A glutamine on a loop of the target sits at the heart of this binding site, where several parts of the starting binder converge. The target is the group 4 capsule polysaccharide lipoprotein gfcB (YjbF) from Puniceibacterium, and the binder is a 66-residue minibinder with three helices and a tail. All structures and binding effects here are computed, not measured.

Target sequence: MVRNALRGLFSPPPKVNLRQTLTPEVLENFNQPLLLVDLPDRGLQAGALLVQQNGLRQIWQTQDGVTLTLESGILTETRGLGGDLMTTDLGRIGAAIRGEINTSARIHRYLNGEDHLEAKAFVCTYAIRPNVPVSTLAGNFNTLRVTEDCVGPEITFQNRYWLDGRGLMRKTRQWVGPNVGYADTELVKE

Starting binder: DDDDDEFFRRFLESLYSNPIYSSLFIQLLEPILKKAKEHNLSEEEIEEGLKQLFQIMRSFFLTKKN

The two are predicted to dock like this:
């Protein structure tokens, strides 16, 4: 009995599709907050669980120890990816998401080749589009999509945020840094 | 094979060192054990449930989408 189950566990798994594995039945029995993370520039994906929450600051972790820190759904730190976003100053992004201002600044900090923190500043502009439908494993949402276009001296990037009617970020695409590229998140279980 | 052995070692290490993932493993295992007890599941049915359990756990490691 157990011997056959162990044999199956050690065989090469079938092609893993995270969204096919996390069926409604599986998710119904899930008791923990769940975030899906894609790294499209690396072709990788994983589920992540919430390991720490302090007010609006959340730390999400994969089983292999990679973490993403989100502040109200906005990526501020990564660890374990190599070329990690070490810290972020977000400026007035909250006001921008609420439509109160159209421009804000960001500071990202990365380790350079000598393991010193190097700050990179960006000026970001914002556009808001209401009534954008989004389909997620948590359901279908009518979202407000915020596009954040950031320009620095060396690079530009674009972040996108899809907020539901309560202001909760259901889906995002956010720049990590030059080594990692973008991280896509999808909130599956609150 | 060698990749499967390495995954299994990392999986076990994560269960021993990370309470959130050991809690998830237990959470997913409990319904299988309950069904086995209540419905006298066959060896094949238990094996299928355990395969599904490990496929779910594997989805929490950063892996290729293909």
């Amino acid at each position: 009995m157990v011997r056959n189950a162990l044999r199956g566990l050690f065989s090469p798994p079938p092609k893993v599709n995270l969204r096919q594995t996390l069926t409604p039945e599986v998710l119904e029995n899930f008791n923990q907050p769940l975030l899906l993370v894609d790294l499209p520039d690396r072709g990788l994906q994983a589920g992540a669980l919430l390991v720490q929450q302090n007010g609006l600051r959340q730390i999400w972790q994969t089983q292999d120890g990679v973490t993403l820190t989100l502040e109200s759904g906005i990526l501020t730190e990564t660890r374990g990816l190599g070329g990690d976003l070490m810290t972020t100053d977000l400026g007035r992004i909250g006001a921008a998401i609420r439509g109160e201002i159209n421009t804000s600044a960001r500071i990202h900090r990365y380790l350079n080749g000598e393991d010193h923190l190097e700050a990179k500043a960006f000026v970001c502009t914002y556009a808001i589009r209401p009534n954008v439908p989004v389909s997620t494993l948590a359901g279908n949402f009518n979202t407000l999509r915020v596009t954040e276009d950031c320009v620095g001296p060396e690079i530009t990037f674009q972040n996108r945020y899809w907020l539901d009617g309560r202001g909760l970020m259901r889906k995002t695409r956010q720049w990590v840094g030059p080594n990692v590229g973008y991280a896509d998140t999808e909130l599956v279980k609150e | 094979d060698d990749d499967d052995d390495e995954f299994f070692r990392r999986f076990l290490e994560s269960l021993y060192s990370n309470p959130i993932y050991s809690s998830l493993f237990i959470q997913l295992l409990e319904p299988i054990l309950k069904k086995a007890k209540e419905h006298n599941l066959s060896e094949e049915e238990i094996e299928e449930g355990l395969k599904q359990l490990f496929q779910i756990m594997r989805s929490f490691f950063l892996t290729k989408k293909n």

That glutamine is target Q63. Nearby lie a greasy patch formed by target F30, L34 and L49, and a strand running from target L44 through G47. Each mutant is built on and compared with the reference, the best design so far.

## Mutant 1

What happens with Q27S in helix 2, K51R in helix 3 and K65R in the tail?

Prediction: The trio is predicted to boost binding and becomes the reference. Like the lysine, binder R65 forms a salt bridge with target D38 and a backbone hydrogen bond with G43. Binder S27 gives up a hydrogen bond to target N29, and R51 only grazes the target. Binder Q55 newly engages target V16 and T21, but no single swap can claim the gain.

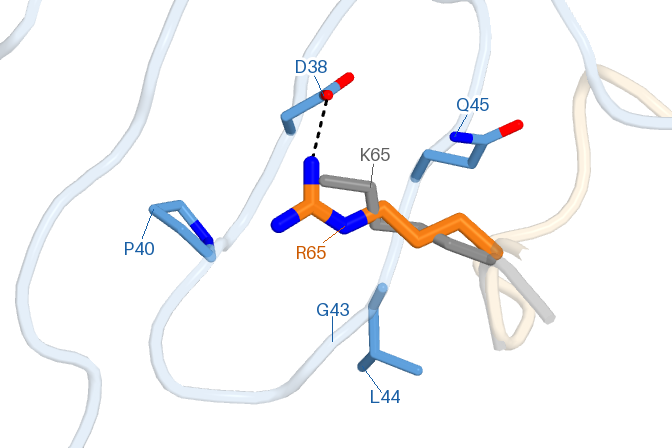
K65R beside target D38, G43, L44 and Q45, with the old side chain gray, the new one orange and the target blue. In every panel, a dashed line is a polar contact in that particular model; a bond that most other predictions lack is treated as absent in the text.

## Mutant 2

How do S14A in helix 1 and the tail swaps F61V and R65Y fare?

Prediction: The calculation disfavors them. Alanine cannot keep the serine's hydrogen bond to target Q63, and uncharged tyrosine loses the salt bridge to target D38. Either loss could matter. Binder V61 still rests against target Q63 and D64.

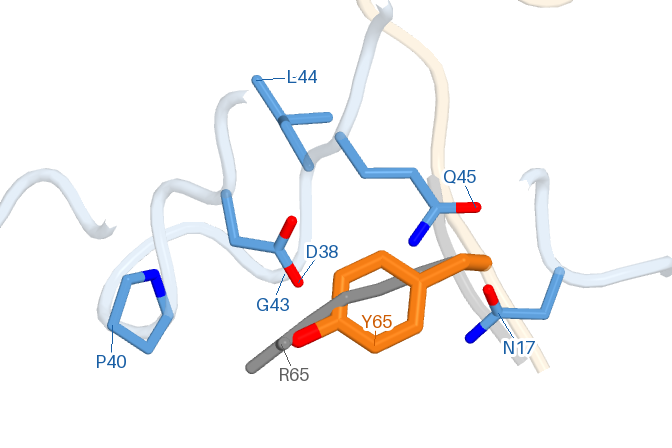
R65Y near target D38, G43, L44 and Q45.

## Mutant 3

What about Y21T in helix 2, M57Y in helix 3 and L62K in the tail?

Prediction: This mutant is far inferior by the score, and its placement on the target is unreliable. In the reference, binder Y21 hydrogen-bonds to the backbone of target L49, Q61 and Q63, while binder L62 nestles against target L39, L44 and A46. Threonine probably lacks the reach for the first job, and charged lysine seems ill suited to the second.

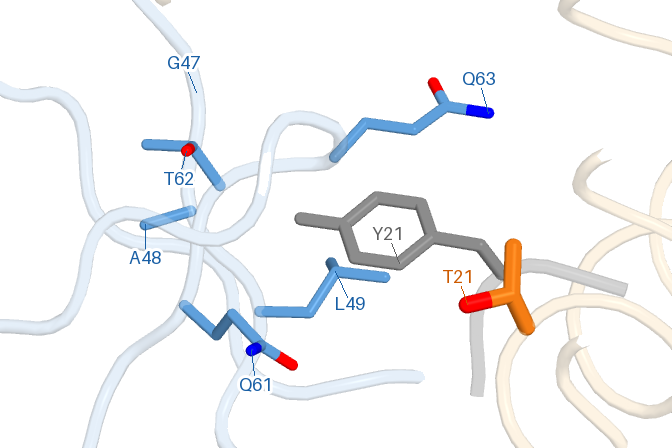
Y21T, laid onto the reference pose, near target L49, Q61, T62 and Q63.

## Mutant 4

What comes of F8Y in helix 1 with N18D in the following loop?

Prediction: The pair is predicted to diminish binding sharply. Binder F8 lies against target L6, R7 and F10, whereas tyrosine keeps only F10, perhaps because its hydroxyl suits that largely greasy spot poorly. Binder D18 retains the hydrogen bond to target Q61, though it adds a charge.

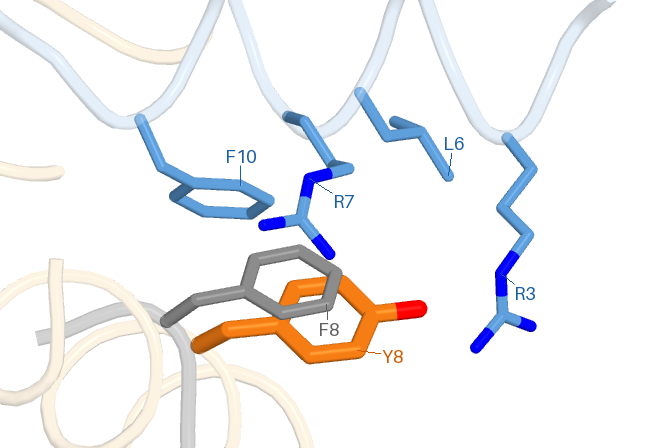
F8Y beside target L6, R7 and F10.

## Mutant 5

How does the binder respond to R10N and F11Y in helix 1, plus I56A in helix 3?

Prediction: The result is computed to be very unfavorable, with no trustworthy pose. Asparagine lacks the charge behind binder R10's salt bridge to target D64. Alanine offers less surface than isoleucine for target T21 and V26, and tyrosine adds polarity next to target F10. Any of these might contribute.

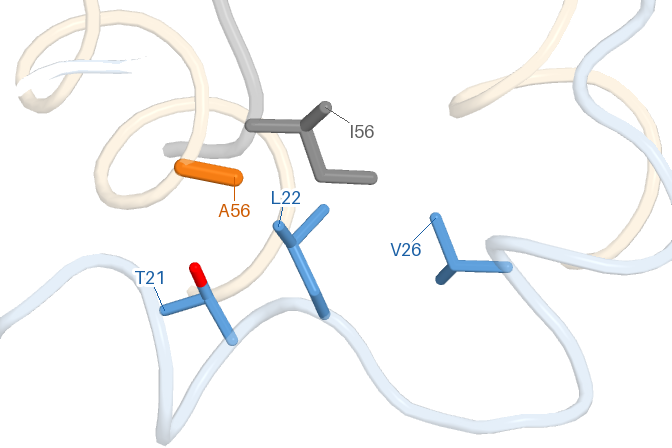
I56A near target T21, L22 and V26.

## Mutant 6

What is the effect of S14D in helix 1 with S59Q in helix 3?

Prediction: Together they are predicted to be harmful. Binder Q59 keeps the backbone hydrogen bond to target G47 and reaches L18 and T21. Aspartate at binder position 14, however, loses hold of target Q63, as alanine did, which suggests that serine's small hydroxyl group fits there.

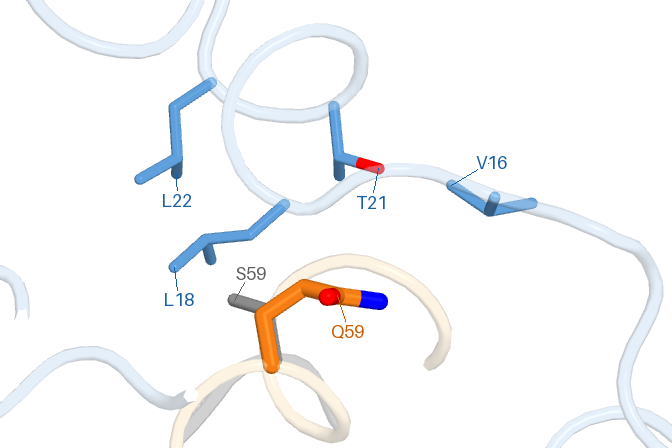
S59Q beside target L18 and T21.

## Mutant 7

Where do the neighboring helix 3 swaps S59A and F60M lead?

Prediction: The calculation favors this mutant, making it the new reference. Binder A59 settles against target L18, and M60 takes over the ring's contacts with target L34, G47, A48 and L49, though not F30 in this model. Both keep their backbone hydrogen bonds. Flexible methionine may adapt better to the patch, and binder S23 and S27 also gain hydrogen bonds to target N31.

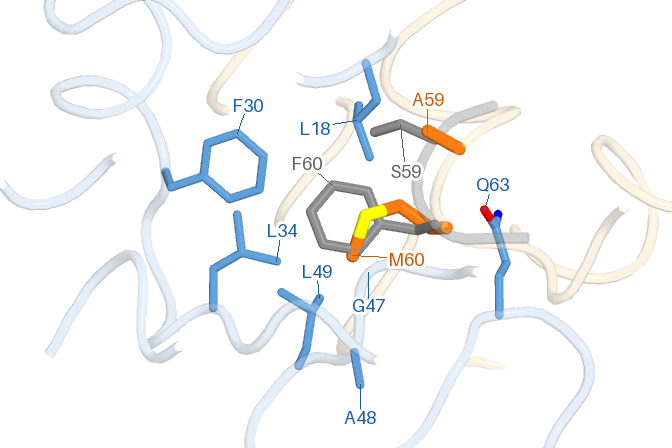
F60M and S59A among target L18, F30, L34, G47, A48 and L49.

## Mutant 8

What follows from I20H in helix 2, with Q55D and I56V in helix 3?

Prediction: The set is predicted to be harmless but no real help, so the reference stays. Binder H20 trades contact with target L49 for a backbone-mediated hydrogen bond with Q32. The smaller V56 still covers target T21, V26 and F30, while D55 lets go of target P13 and V16. Gains and losses may cancel.

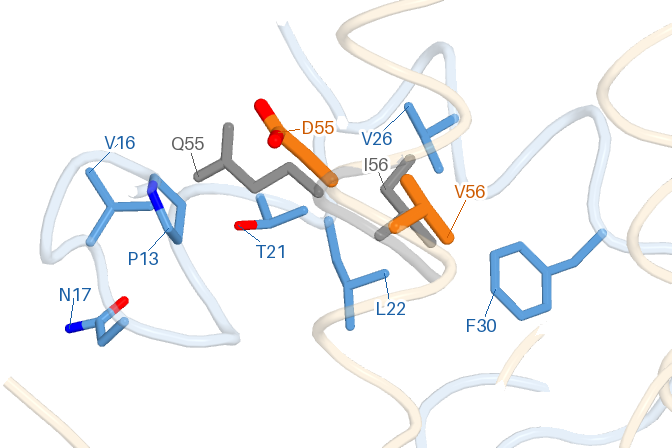
I56V and Q55D near target P13, V16, T21, V26 and F30.

## Mutant 9

How about P31V in helix 2, M57Q in helix 3 and T63V in the tail?

Prediction: These swaps are strongly disfavored by the calculation. Their own contacts do not explain why: binder V31 still meets target N29, Q57 still brushes target Q63, and V63 keeps its backbone bond to target Q45. Elsewhere, binder S23 and S27 lose hydrogen bonds to target N31, hinting that helix 2 shifts.

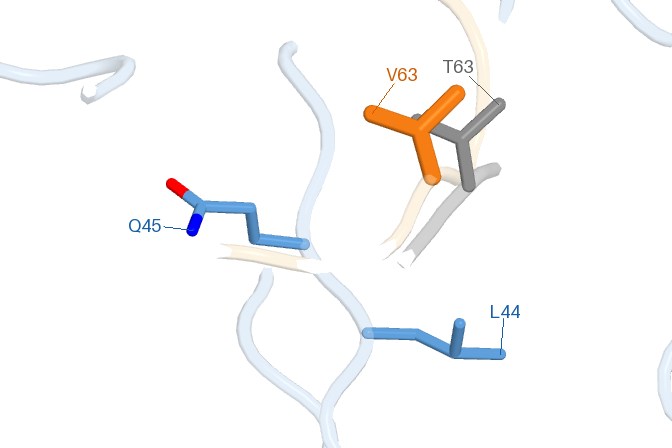
T63V beside target L44 and Q45.

## Mutant 10

What do D4E in helix 1, Y21F in helix 2 and A59P in helix 3 do?

Prediction: They are predicted to diminish binding greatly. Binder F21 packs where the tyrosine did but, lacking a hydroxyl, loses the hydrogen bonds to the backbone of target L49, Q61 and Q63. Proline keeps alanine's contacts yet may strain the helix, so the missing hydroxyl is not the only suspect. Binder position 4 remains peripheral.

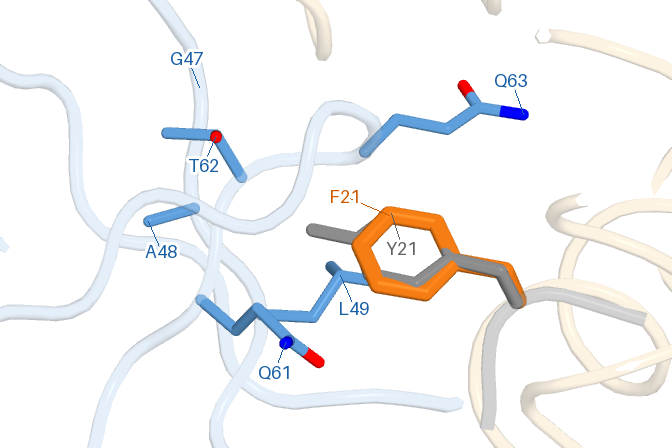
Y21F among target L49, Q61, T62 and Q63.

## Mutant 11

How does L15V in helix 1 combine with Q55I in helix 3?

Prediction: The combination is inferior by the score. Valine loses the leucine's faint contact with target Q63, and isoleucine keeps target P13 while exchanging V16 for T21. Hydrogen bonds to target N31 fall away again. Both new side chains branch close to the backbone, which helices tend to dislike, but the cause is unclear.

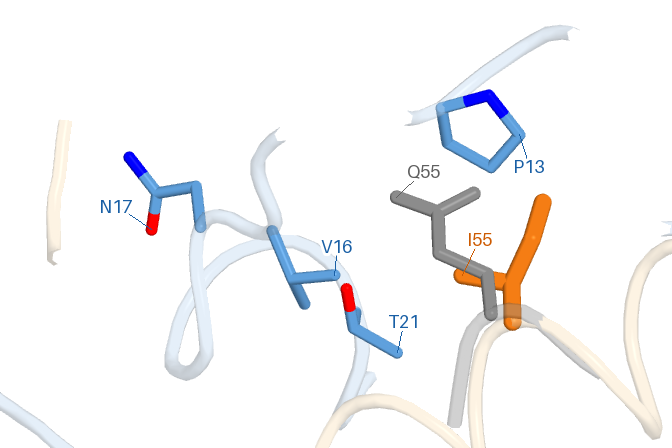
Q55I near target P13, V16 and T21.

## Mutant 12

What happens when F8Y and L12K in helix 1 join Q55T in helix 3?

Prediction: This set is computed to be unfavorable. Once more, binder Y8 holds target F10 but loses L6 and R7. Binder K12 drops a marginal contact with target R3, and the shorter T55 keeps target V16 without reaching P13.

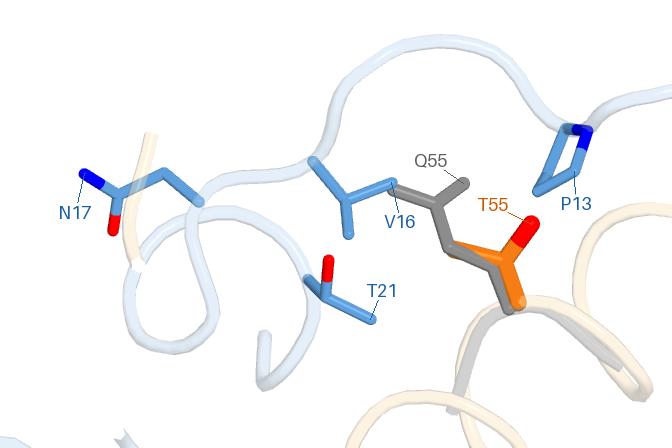
Q55T near target P13, V16 and T21.

## Mutant 13

What if F11L in helix 1 accompanies I20H and I56V?

Prediction: The swaps are predicted to be helpful, and this mutant becomes the reference. Binder H20 again bonds with target Q32, and V56 preserves the isoleucine's packing. Binder L11 leaves target F10 and just grazes Q63, while binder M60 gains packing against Q63. Compared with mutant 8, the difference is having F11L and keeping Q55, so either may tip the balance. The gain comes even though binder F8 loses target L6 and R7, and binder Y21 its bond to target L49.

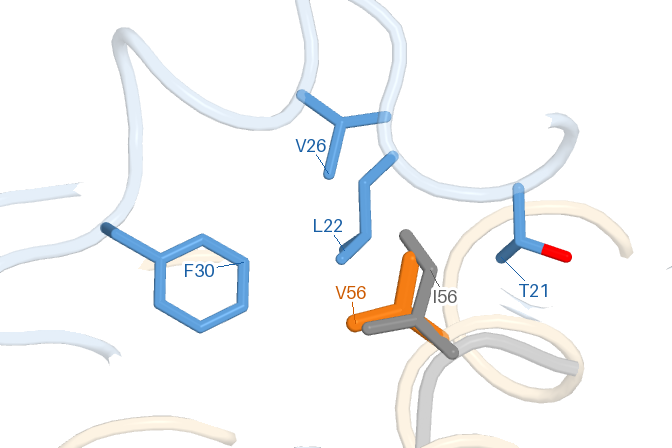
I56V beside target T21, V26 and F30.

## Mutant 14

How do Q52V in helix 3 and F61I in the tail fare?

Prediction: They are predicted to be very harmful, and the binder's position becomes uncertain. In the reference, binder Q52 leans on target V26, and F61 lies against target Q63 and D64. Valine at position 61 also appeared in an inferior mutant, so a flat ring may suit this surface better than a branched chain.

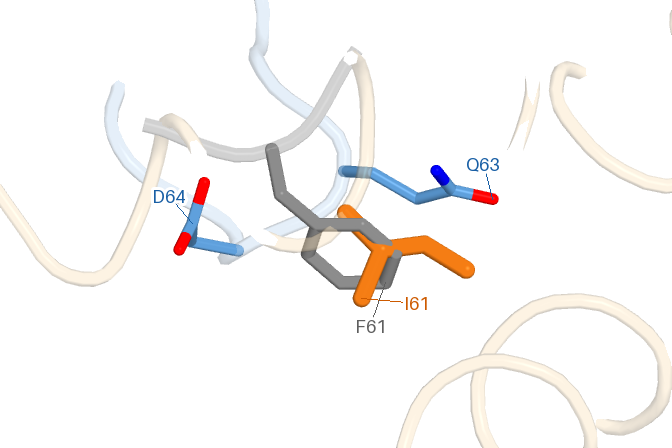
F61I, laid onto the reference pose, beside target Q63 and D64.

## Mutant 15

What results from H20L and L28K in helix 2, with A59V in helix 3?

Prediction: The mutant is far inferior by the score. Binder L20 touches target L49 but gives up Q32 and V51. Binder K28 bonds to the backbone of target N29 in place of packing on N29 and F30, and binder S23 loses its bonds to target N31. Binder V59 reaches target L18 and T21, as glutamine did, so extra bulk there brings no evident reward.

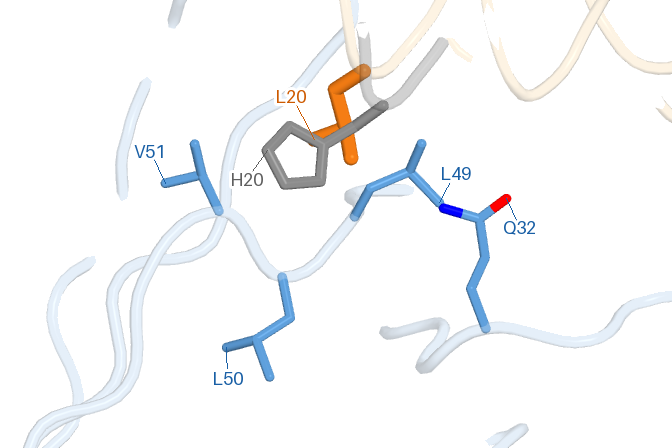
H20L near target Q32, L49 and V51.

## Mutant 16

What about S27N in helix 2, with E43P and M60F in helix 3?

Prediction: The calculation disfavors this combination. The restored binder F60 touches the same target residues as methionine, so its contacts explain little. Binder N27 bonds to target N31 instead of the backbone of N29, while binder S23 loses its bonds to N31. Proline drops a slight contact with target M1 and may disturb helix 3.

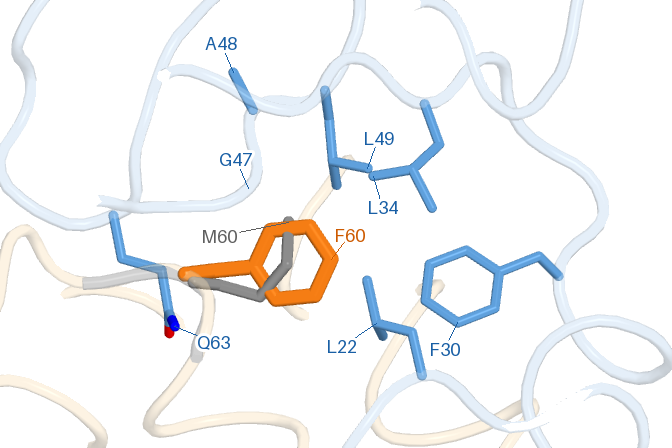
M60F among target F30, L34, L49 and Q63.

## Mutant 17

What is the effect of D5E in helix 1 with K64P in the tail?

Prediction: The pair is computed to be roughly neutral and is not carried forward. The longer E5 forms a salt bridge with target R7, while P64, like the lysine, only skims target G43 and L44. Binder L62 shifts from target L39 and L44 toward D64 and V66, possibly offsetting the new bridge.

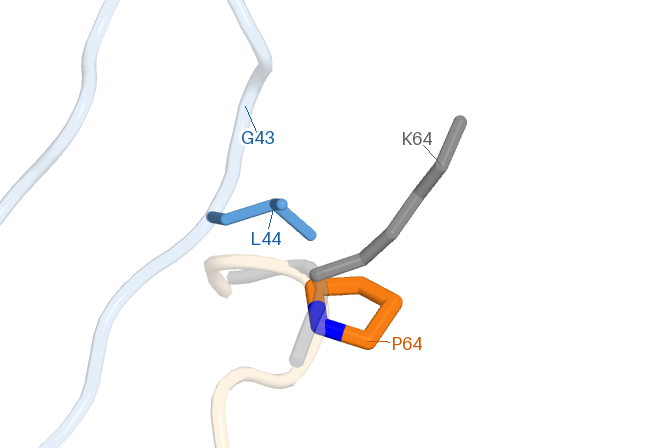
K64P beside target G43 and L44.

## What the target wants

The best design is mutant 13, which carries F11L, I20H, Q27S, K51R, I56V, S59A, F60M and K65R. It is far superior to the start by the score, and its predicted interface is confident.

Final binder: DDDDDEFFRRLLESLYSNPHYSSLFISLLEPILKKAKEHNLSEEEIEEGLRQLFQVMRAMFLTKRN

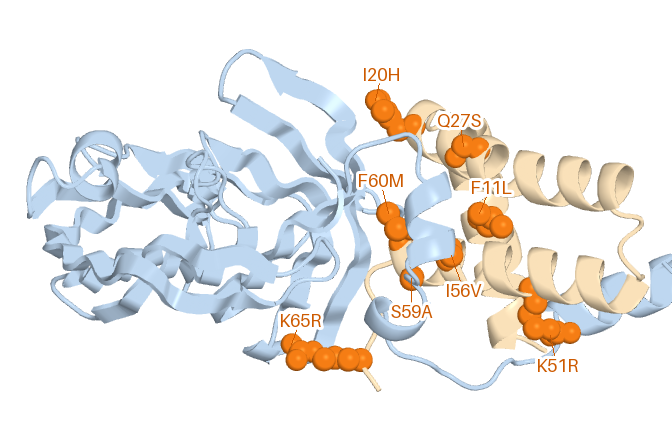
The final complex, with the target pale blue, the binder pale orange and the side chains that differ from the start as orange spheres.

Because the swaps came in groups, each preference is an inference. Around target Q63, the predictions favor a hydrogen-bonding serine at binder position 14, a tyrosine at 21 whose hydroxyl reaches the target backbone, and phenylalanine at 61. Binder R10 supplies a positive partner for target D64.

Against the greasy surfaces, they favor phenylalanine at binder position 8, valine or isoleucine at 56, a small alanine at 59, methionine at 60 and leucine at 62. Backbone hydrogen bonds from binder residues 59, 63 and 65 fasten the end of the chain to target G47, Q45 and G43, with a positive side chain at 65 lying near target D38. Along helix 2, the favored H20, S23 and S27 offer polar contacts to target Q32, N31 and N29.

The predictions argue against removing the hydroxyl at binder position 14 or 21, adding one at 8, enlarging 59, charging 62 or introducing proline into helix 3. They also warn against trusting contacts alone, since a swap that keeps its partners can still belong to a much poorer mutant.